# Side-chain variation in a nanobody directed against SdhE

The site considered here on the FAD assembly factor SdhE posed a problem of mixed chemistry. Its helices presented leucines and phenylalanines beside polar side chains, while the neighbouring loops exposed backbone groups that would otherwise bond to water. A binder had to cover the nonpolar surface without leaving those polar groups buried and unpaired.

Target sequence: MDYFNKTSLTKKLLYQSKNRGCKEIGLILGKFAEKFLANMDAANLADFALILNQNDIDIYDWITSKTAPPSHLNSKVMLQILSFDINNIEA

Starting nanobody sequence: EVQLLESGGGEVQPGGSLRLSCAASGFTISSYIMSWYRQAPGKQREWVSHIYRGGNTSYAESVKGRFTISRDNAKNTLYLQMSSLRAEDTAVYYCARIKQRETGLIYVWGQGTLVTVKP

The two are predicted to dock like this:
Amino acid sequence: MDYFNKTSLTKKLLYQSKNRGCKEIGLILGKFAEKFLANMDAANLADFALILNQNDIDIYDWITSKTAPPSHLNSKVMLQILSFDINNIEA
Amino acid sequence: EVQLLESGGGEVQPGGSLRLSCAASGFTISSYIMSWYRQAPGKQREWVSHIYRGGNTSYAESVKGRFTISRDNAKNTLYLQMSSLRAEDTAVYYCARIKQRETGLIYVWGQGTLVTVKP
Repeated sequence: MDYFNKTSLTKKLLYQSKNRGCKEIGLILGKFAEKFLANMDAANLADFALILNQNDIDIYDWITSKTAPPSHLNSKVMLQILSFDINNIEA
Repeated sequence: EVQLLESGGGEVQPGGSLRLSCAASGFTISSYIMSWYRQAPGKQREWVSHIYRGGNTSYAESVKGRFTISRDNAKNTLYLQMSSLRAEDTAVYYCARIKQRETGLIYVWGQGTLVTVKP
């Protein structure tokens, strides 16, 4: 297990999640990352990184169900993001 | 109590069609990602299709163009319309509700319904 690489990647991905050009996406992805990122294995971290490299408009359209995510991004982490209910978590 | 009850499985010839149903109780199906999975003898359970909360859908490559997932929110029921069935589609088909918890994705599974496509 590459403990140091995982810790560095985790910090990078948390920063990328919170620091988006779109405020709404930064809120959703930031809260998601705060809750789940530390418990992701290496494969899930790689999949999350691929999603974070997409532009905010596409991510927004997936989260709001305007479009389905493309098949190459249809991973377990994508399911987690799309299942993340910010309203239910606050309740 | 959360329950998923599949039905509609059976024997069918190659090229035939079946419609699977999954009656849900104890929750509202449109509030969750709902899915179909299948498990052929001696193989791992594999994903077939999702329907997302807003109604958009996605499919495994092996079933695109042949299977259609849908739901009837008034009946709280999930469907899988299968057509152009092949021998390799033989499997137990499972309905699933997917929910994100702190420990990861939590699946609620139905008991499954057997689809047999005769060679």

All structures and binding outcomes described here were computed, and none was measured. Residues are numbered sequentially along each chain, without an antibody numbering scheme.

The 119-residue nanobody met the site mainly through two of its complementarity-determining regions. CDR2 lay along the target loop from S65 to P69 and reached target L82, while CDR3 faced the helical residues F36, L79, Q80 and S83. Each mutant was made from the running best, initially the starting design, and compared with it.

## T57D

Binder T57, in CDR2, only grazed target A68. Replacing it with aspartate left predicted affinity essentially unchanged, and the starting design remained the running best. D57 was just as peripheral, which probably explained why the charge was tolerated. Elsewhere, binder K99 gained a salt bridge to target E90 and binder R101 a hydrogen bond to the backbone of target A91, with no net benefit.

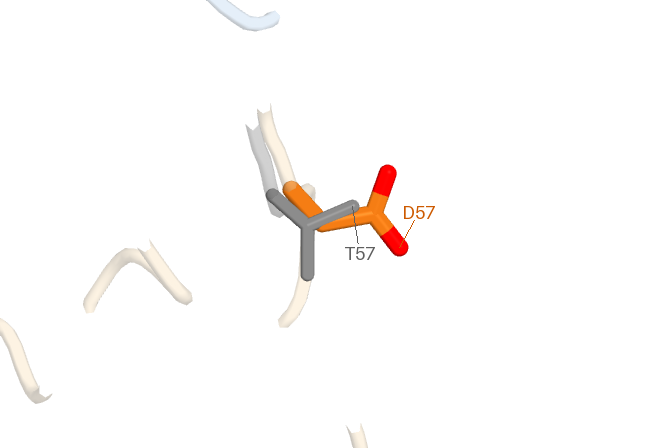
T57D, with the old side chain in gray and the new in orange; target residues, blue in other close-ups, are too distant to be drawn. Only one of the repeated predictions is pictured each time, with dashes for its possible hydrogen bonds; the text follows the consensus of the predictions, so the two can differ.

## Y52L

The ring of binder Y52, in CDR2, rested against target A68, P69 and L82. With leucine in its place, predicted affinity was lower, and tyrosine was retained. The mutant could not be placed reliably on the target. A plausible inference was that the shorter side chain spanned the distance between loop and helix less well.

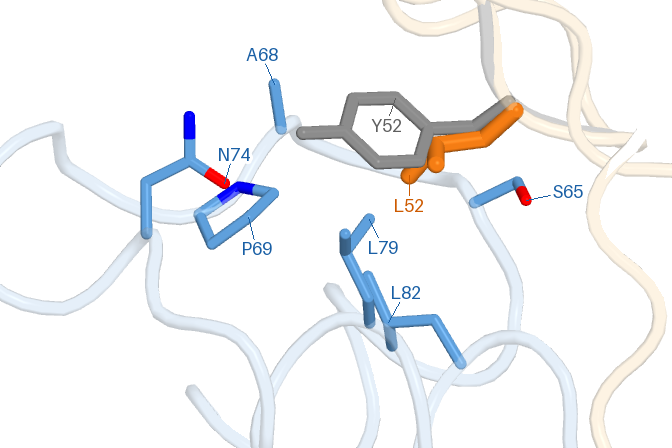
Y52L laid onto the earlier design's pose, with target A68, P69, N74 and L82.

## Q100L

Binder Q100, in CDR3, lay against target F36, Q80 and S83 and formed a hydrogen bond with Q80. Predicted affinity was much higher with leucine, and this mutant became the running best. L100 gave up the hydrogen bond but kept the same neighbours and also reached target F84. This phenylalanine-lined patch apparently suited a hydrocarbon better than an amide, which is costly to strip of water.

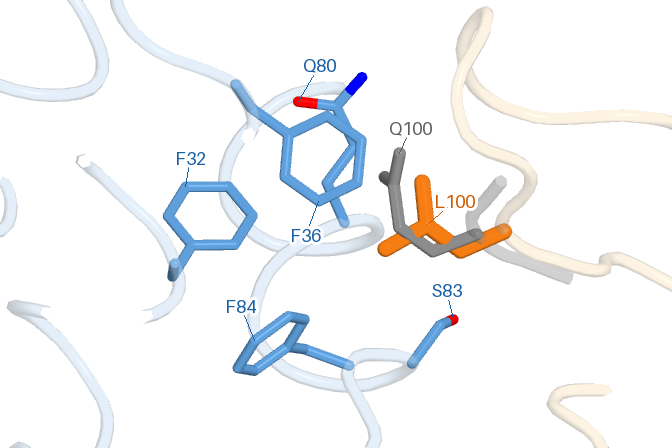
Q100L among target F32, F36, Q80, S83 and F84.

## L100V

Valine shortened binder L100, which contacted target F36, Q80, S83 and F84. The result was a far lower predicted affinity, so leucine stayed. No dependable binding geometry emerged. Hydrophobicity alone seemed insufficient here: valine branches close to the backbone and probably could not reach as far toward the aromatic rings.

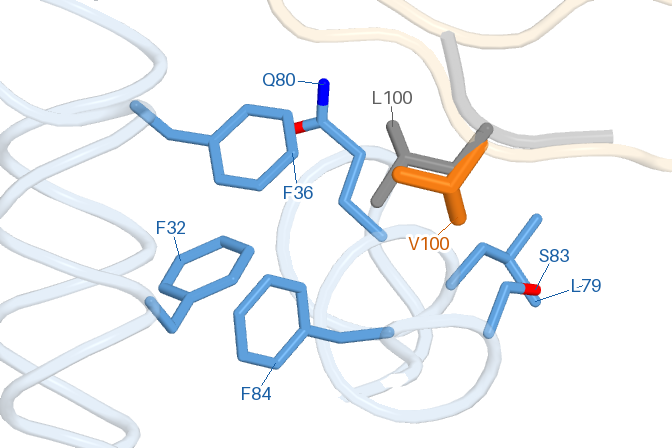
L100V with target F32, F36, L79 and F84 nearby.

## E102F

Binder E102, in CDR3, leaned on target K35. Phenylalanine gave a lower predicted affinity and was not carried forward. The ring kept the contact with K35 and added one with target I89. That extra nonpolar contact may not have compensated for removing a well-hydrated acidic group near a lysine.

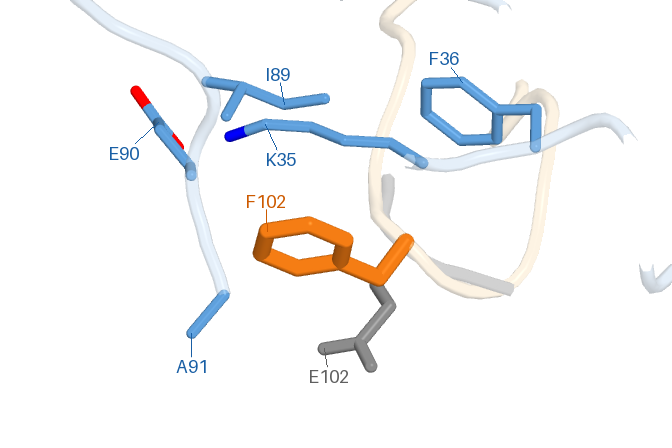
E102F beside target K35, F36 and I89.

## N56Y

In CDR2, binder N56 formed a hydrogen bond to the backbone of target S65 and touched T67 and A68. Predicted affinity was lower for the tyrosine mutant, leaving the running best as it was. Y56 extended along target S65 through A68 and bonded to the backbone of K66 instead, while binder I98 gained contact with target L79. These contacts did not account for the decline.

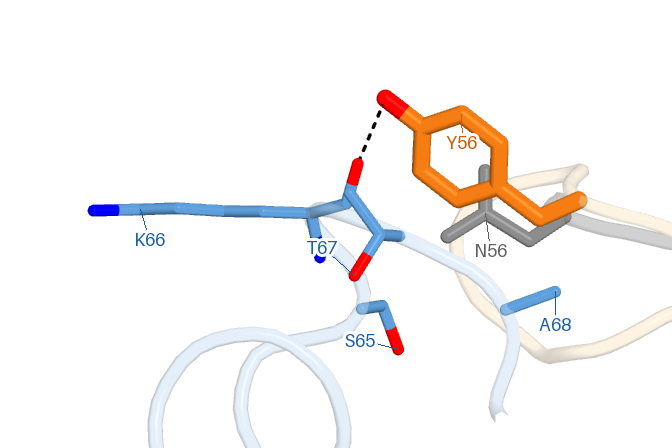
N56Y alongside target S65, K66, T67 and A68.

## G54T

Binder G54, in CDR2, used its backbone to form a hydrogen bond with target S65. Threonine made predicted affinity much lower, and glycine was kept. The mutant's position on the target was too uncertain to interpret. Glycine fits tight spaces and adopts backbone angles unfavourable to a β-branched residue, so crowding or distortion of the loop was a likely cause.

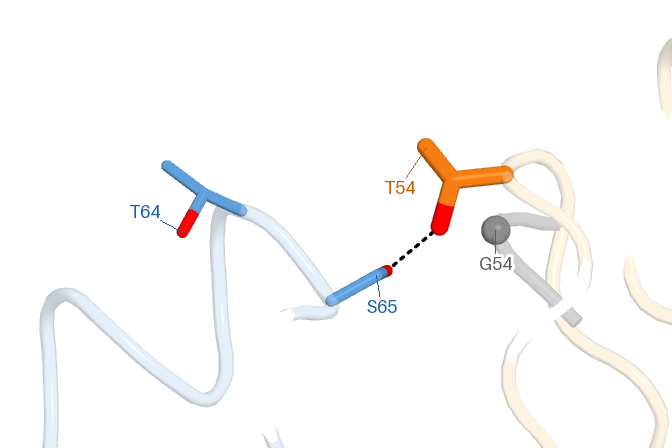
G54T next to target T64 and S65.

## I98L

In the running best, binder I98 of CDR3 made only marginal contact with target L79. Its isomer leucine gave a higher predicted affinity, making I98L/Q100L the running best. L98 sat more fully against L79. Moving the branch one carbon outward probably improved the fit between the two side chains with little change in size or polarity.

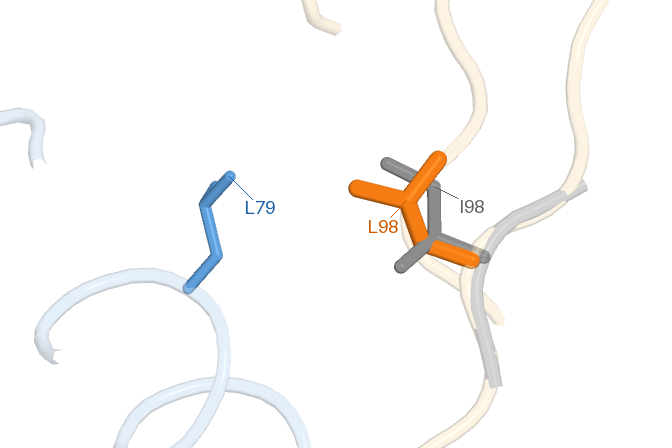
I98L opposite target L79.

## E102I in the I98L/Q100L background

Binder E102 now formed a salt bridge with target K35. When isoleucine replaced it, predicted affinity was lower, and the mutation was set aside. I102 made nonpolar contact with target K35 and F36 but could not pair with the lysine's charge. As with phenylalanine, the added hydrophobic surface seemed not to repay the loss of the carboxylate.

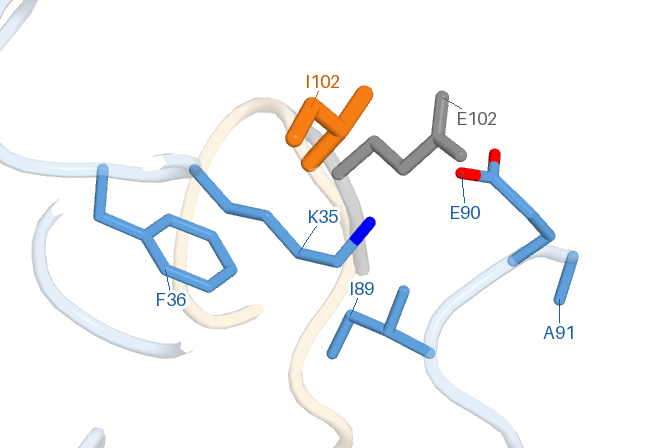
E102I near target K35, F36 and E90.

## L105W

Binder L105, in CDR3, nestled against target L79 and Q80. The tryptophan mutant had a far lower predicted affinity, and leucine remained. Modelling gave no trustworthy arrangement of this complex. The rigid indole may simply have been too large for a position already close against the target helix.

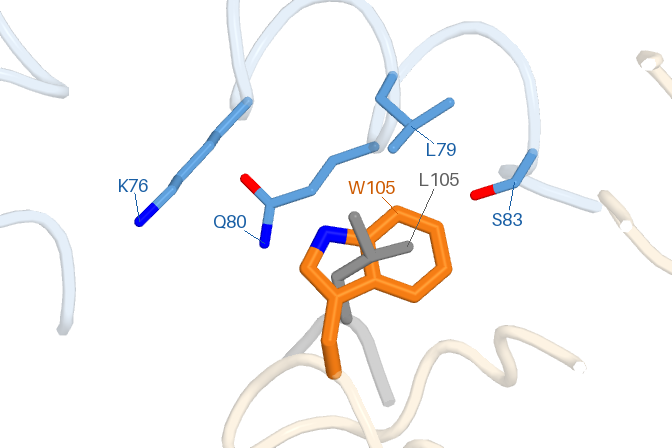
L105W with target K76, L79, Q80 and S83.

## N56P

Binder N56 still bonded to the backbone of target S65 and touched T67 and A68. Predicted affinity was higher with proline, and N56P/I98L/Q100L became the running best.

P56 lay along target S65 through A68, and the backbone of binder R53 gained a hydrogen bond to S65. Binder I33 lost contact with target L79, binder R53 with target S83, and binder S58 lost its hydrogen bond to target N74. Because tyrosine had touched the same loop residues, coverage alone was an unlikely explanation. The compact proline ring may instead have held CDR2 in a shape complementary to the loop.

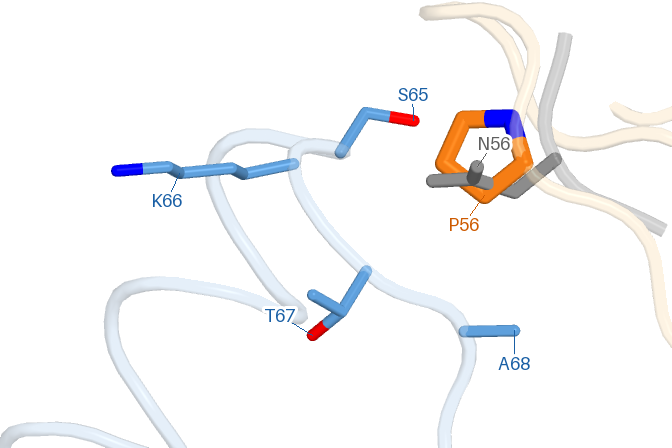
N56P against target S65, K66, T67 and A68.

## Y52L in the N56P/I98L/Q100L background

Binder Y52 now made a hydrogen bond to target N74 in addition to its contacts with A68, P69 and L82. Leucine again gave a lower predicted affinity and was not adopted. L52 kept A68 and L82 but lost P69 and N74. Contacts from binder H50 to target L79 and binder P56 to target K66 also disappeared, as did the bond from the binder R53 backbone to target S65. Tyrosine thus appeared to help seat its neighbours.

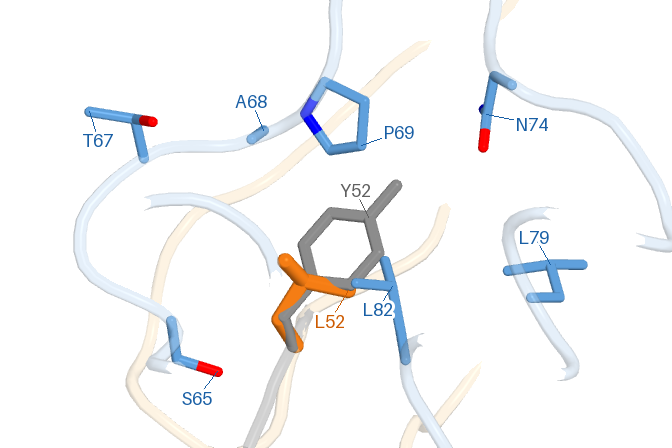
Y52L among target A68, P69, N74, L79 and L82.

## R53L

Binder R53, in CDR2, bonded through its backbone to target S65 and through its side chain to the backbone of target L82. Predicted affinity was much lower with leucine, so arginine was retained. L53 merely brushed S65, and binder G54 also lost its hydrogen bond to that residue. The long, hydrogen-donating arginine had probably tethered CDR2 to the helix in a way leucine could not.

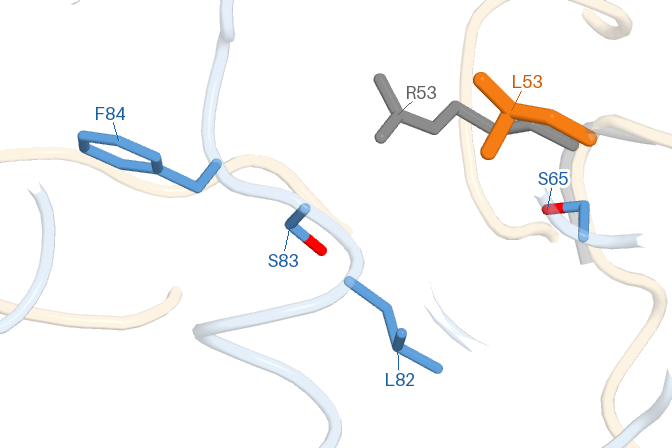
R53L with target S65, L82, S83 and F84.

## E102I in the N56P/I98L/Q100L background

In this running best, binder E102 lay near the like charge of target E90. Isoleucine made no appreciable difference to predicted affinity, and glutamate stayed. I102 touched target K35, F36 and A91 and formed a hydrogen bond between its backbone and that of E90. Glutamate was perhaps cheaper to remove when it faced another acid than when it faced K35, although the new contacts still brought no gain.

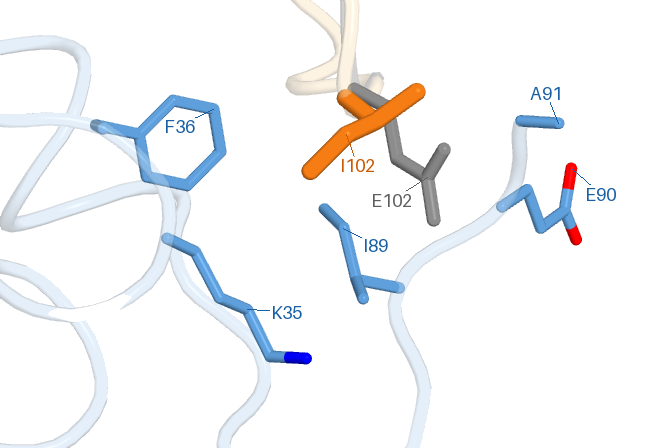
E102I beside target K35, F36, E90 and A91.

## R53Y

Tyrosine replaced binder R53, whose hydrogen bonds linked target S65 and the backbone of target L82. This mutant's predicted affinity was far lower, and the running best stood. Y53 bonded to the backbone of target I63 and rested on S65 and I86, while binder P56 lost contact with target K66. Like leucine, it lacked the original hydrogen bonds, suggesting that their particular geometry mattered more than having a donor at this position.

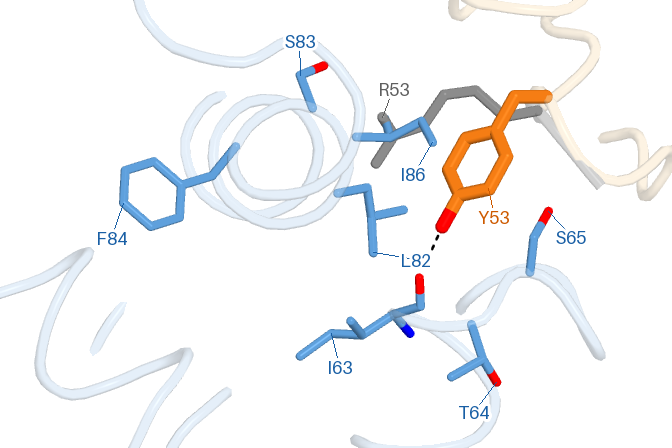
R53Y with target I63, S65, L82 and I86.

## G55A

Binder G55, in CDR2, made only a glancing contact with target S65. Alanine resulted in a lower predicted affinity and was not kept. A55 was equally marginal, but the backbone of binder R53 lost its hydrogen bond to S65. The methyl group probably acted indirectly, by changing the preferred conformation of the turn.

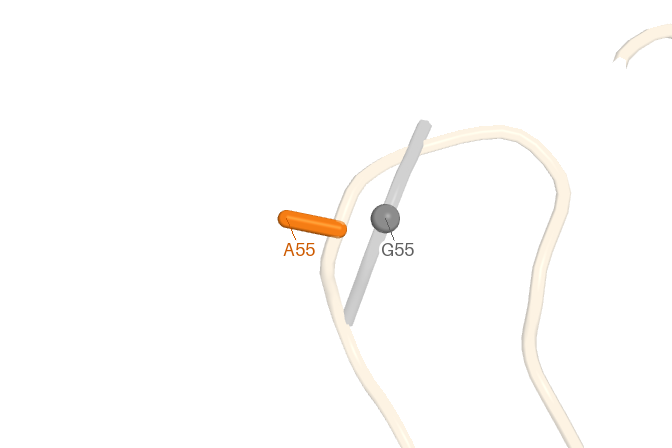
G55A, with no target residue close enough to be drawn.

## N56P/I98L/Q100L and the requirements of the site

The best design overall was N56P/I98L/Q100L. Its interface was modelled with confidence, and its predicted affinity was much higher than that of the starting nanobody.

Final sequence: EVQLLESGGGEVQPGGSLRLSCAASGFTISSYIMSWYRQAPGKQREWVSHIYRGGPTSYAESVKGRFTISRDNAKNTLYLQMSSLRAEDTAVYYCARLKLRETGLIYVWGQGTLVTVKP

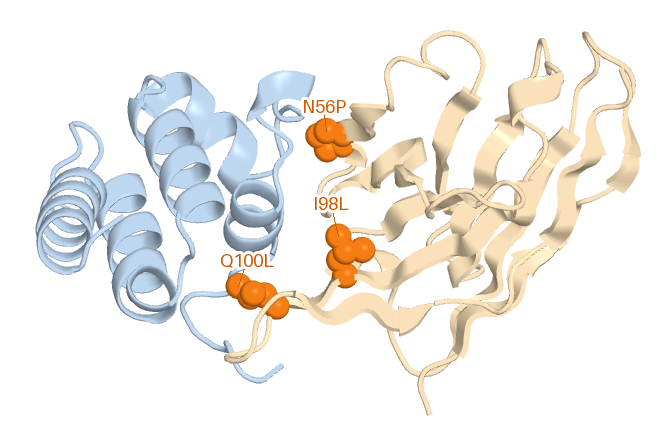
The final complex, with the target in pale blue, the binder in pale orange and the side chains of N56P/I98L/Q100L as orange spheres.

On the helical surface, the predictions favored closely fitted aliphatic side chains: leucine at binder position 100 against target F36 and F84, and leucines at binder positions 98 and 105 against target L79. Shape counted as well as polarity, since valine at 100, isoleucine at 98 and tryptophan at 105 all gave lower predicted affinity than leucine.

In CDR2, they favored tyrosine at 52 to span the target's loop and helix, arginine at 53 to reach the backbone of target L82, glycines at 54 and 55, and proline at 56 against the target loop. They argued against replacing that tyrosine or arginine, adding side chains at the glycines, or placing a large aromatic ring at 56. At the margins, neither an acid at binder position 57 nor a hydrophobic residue at 102 offered a predicted advantage, even when new contacts appeared.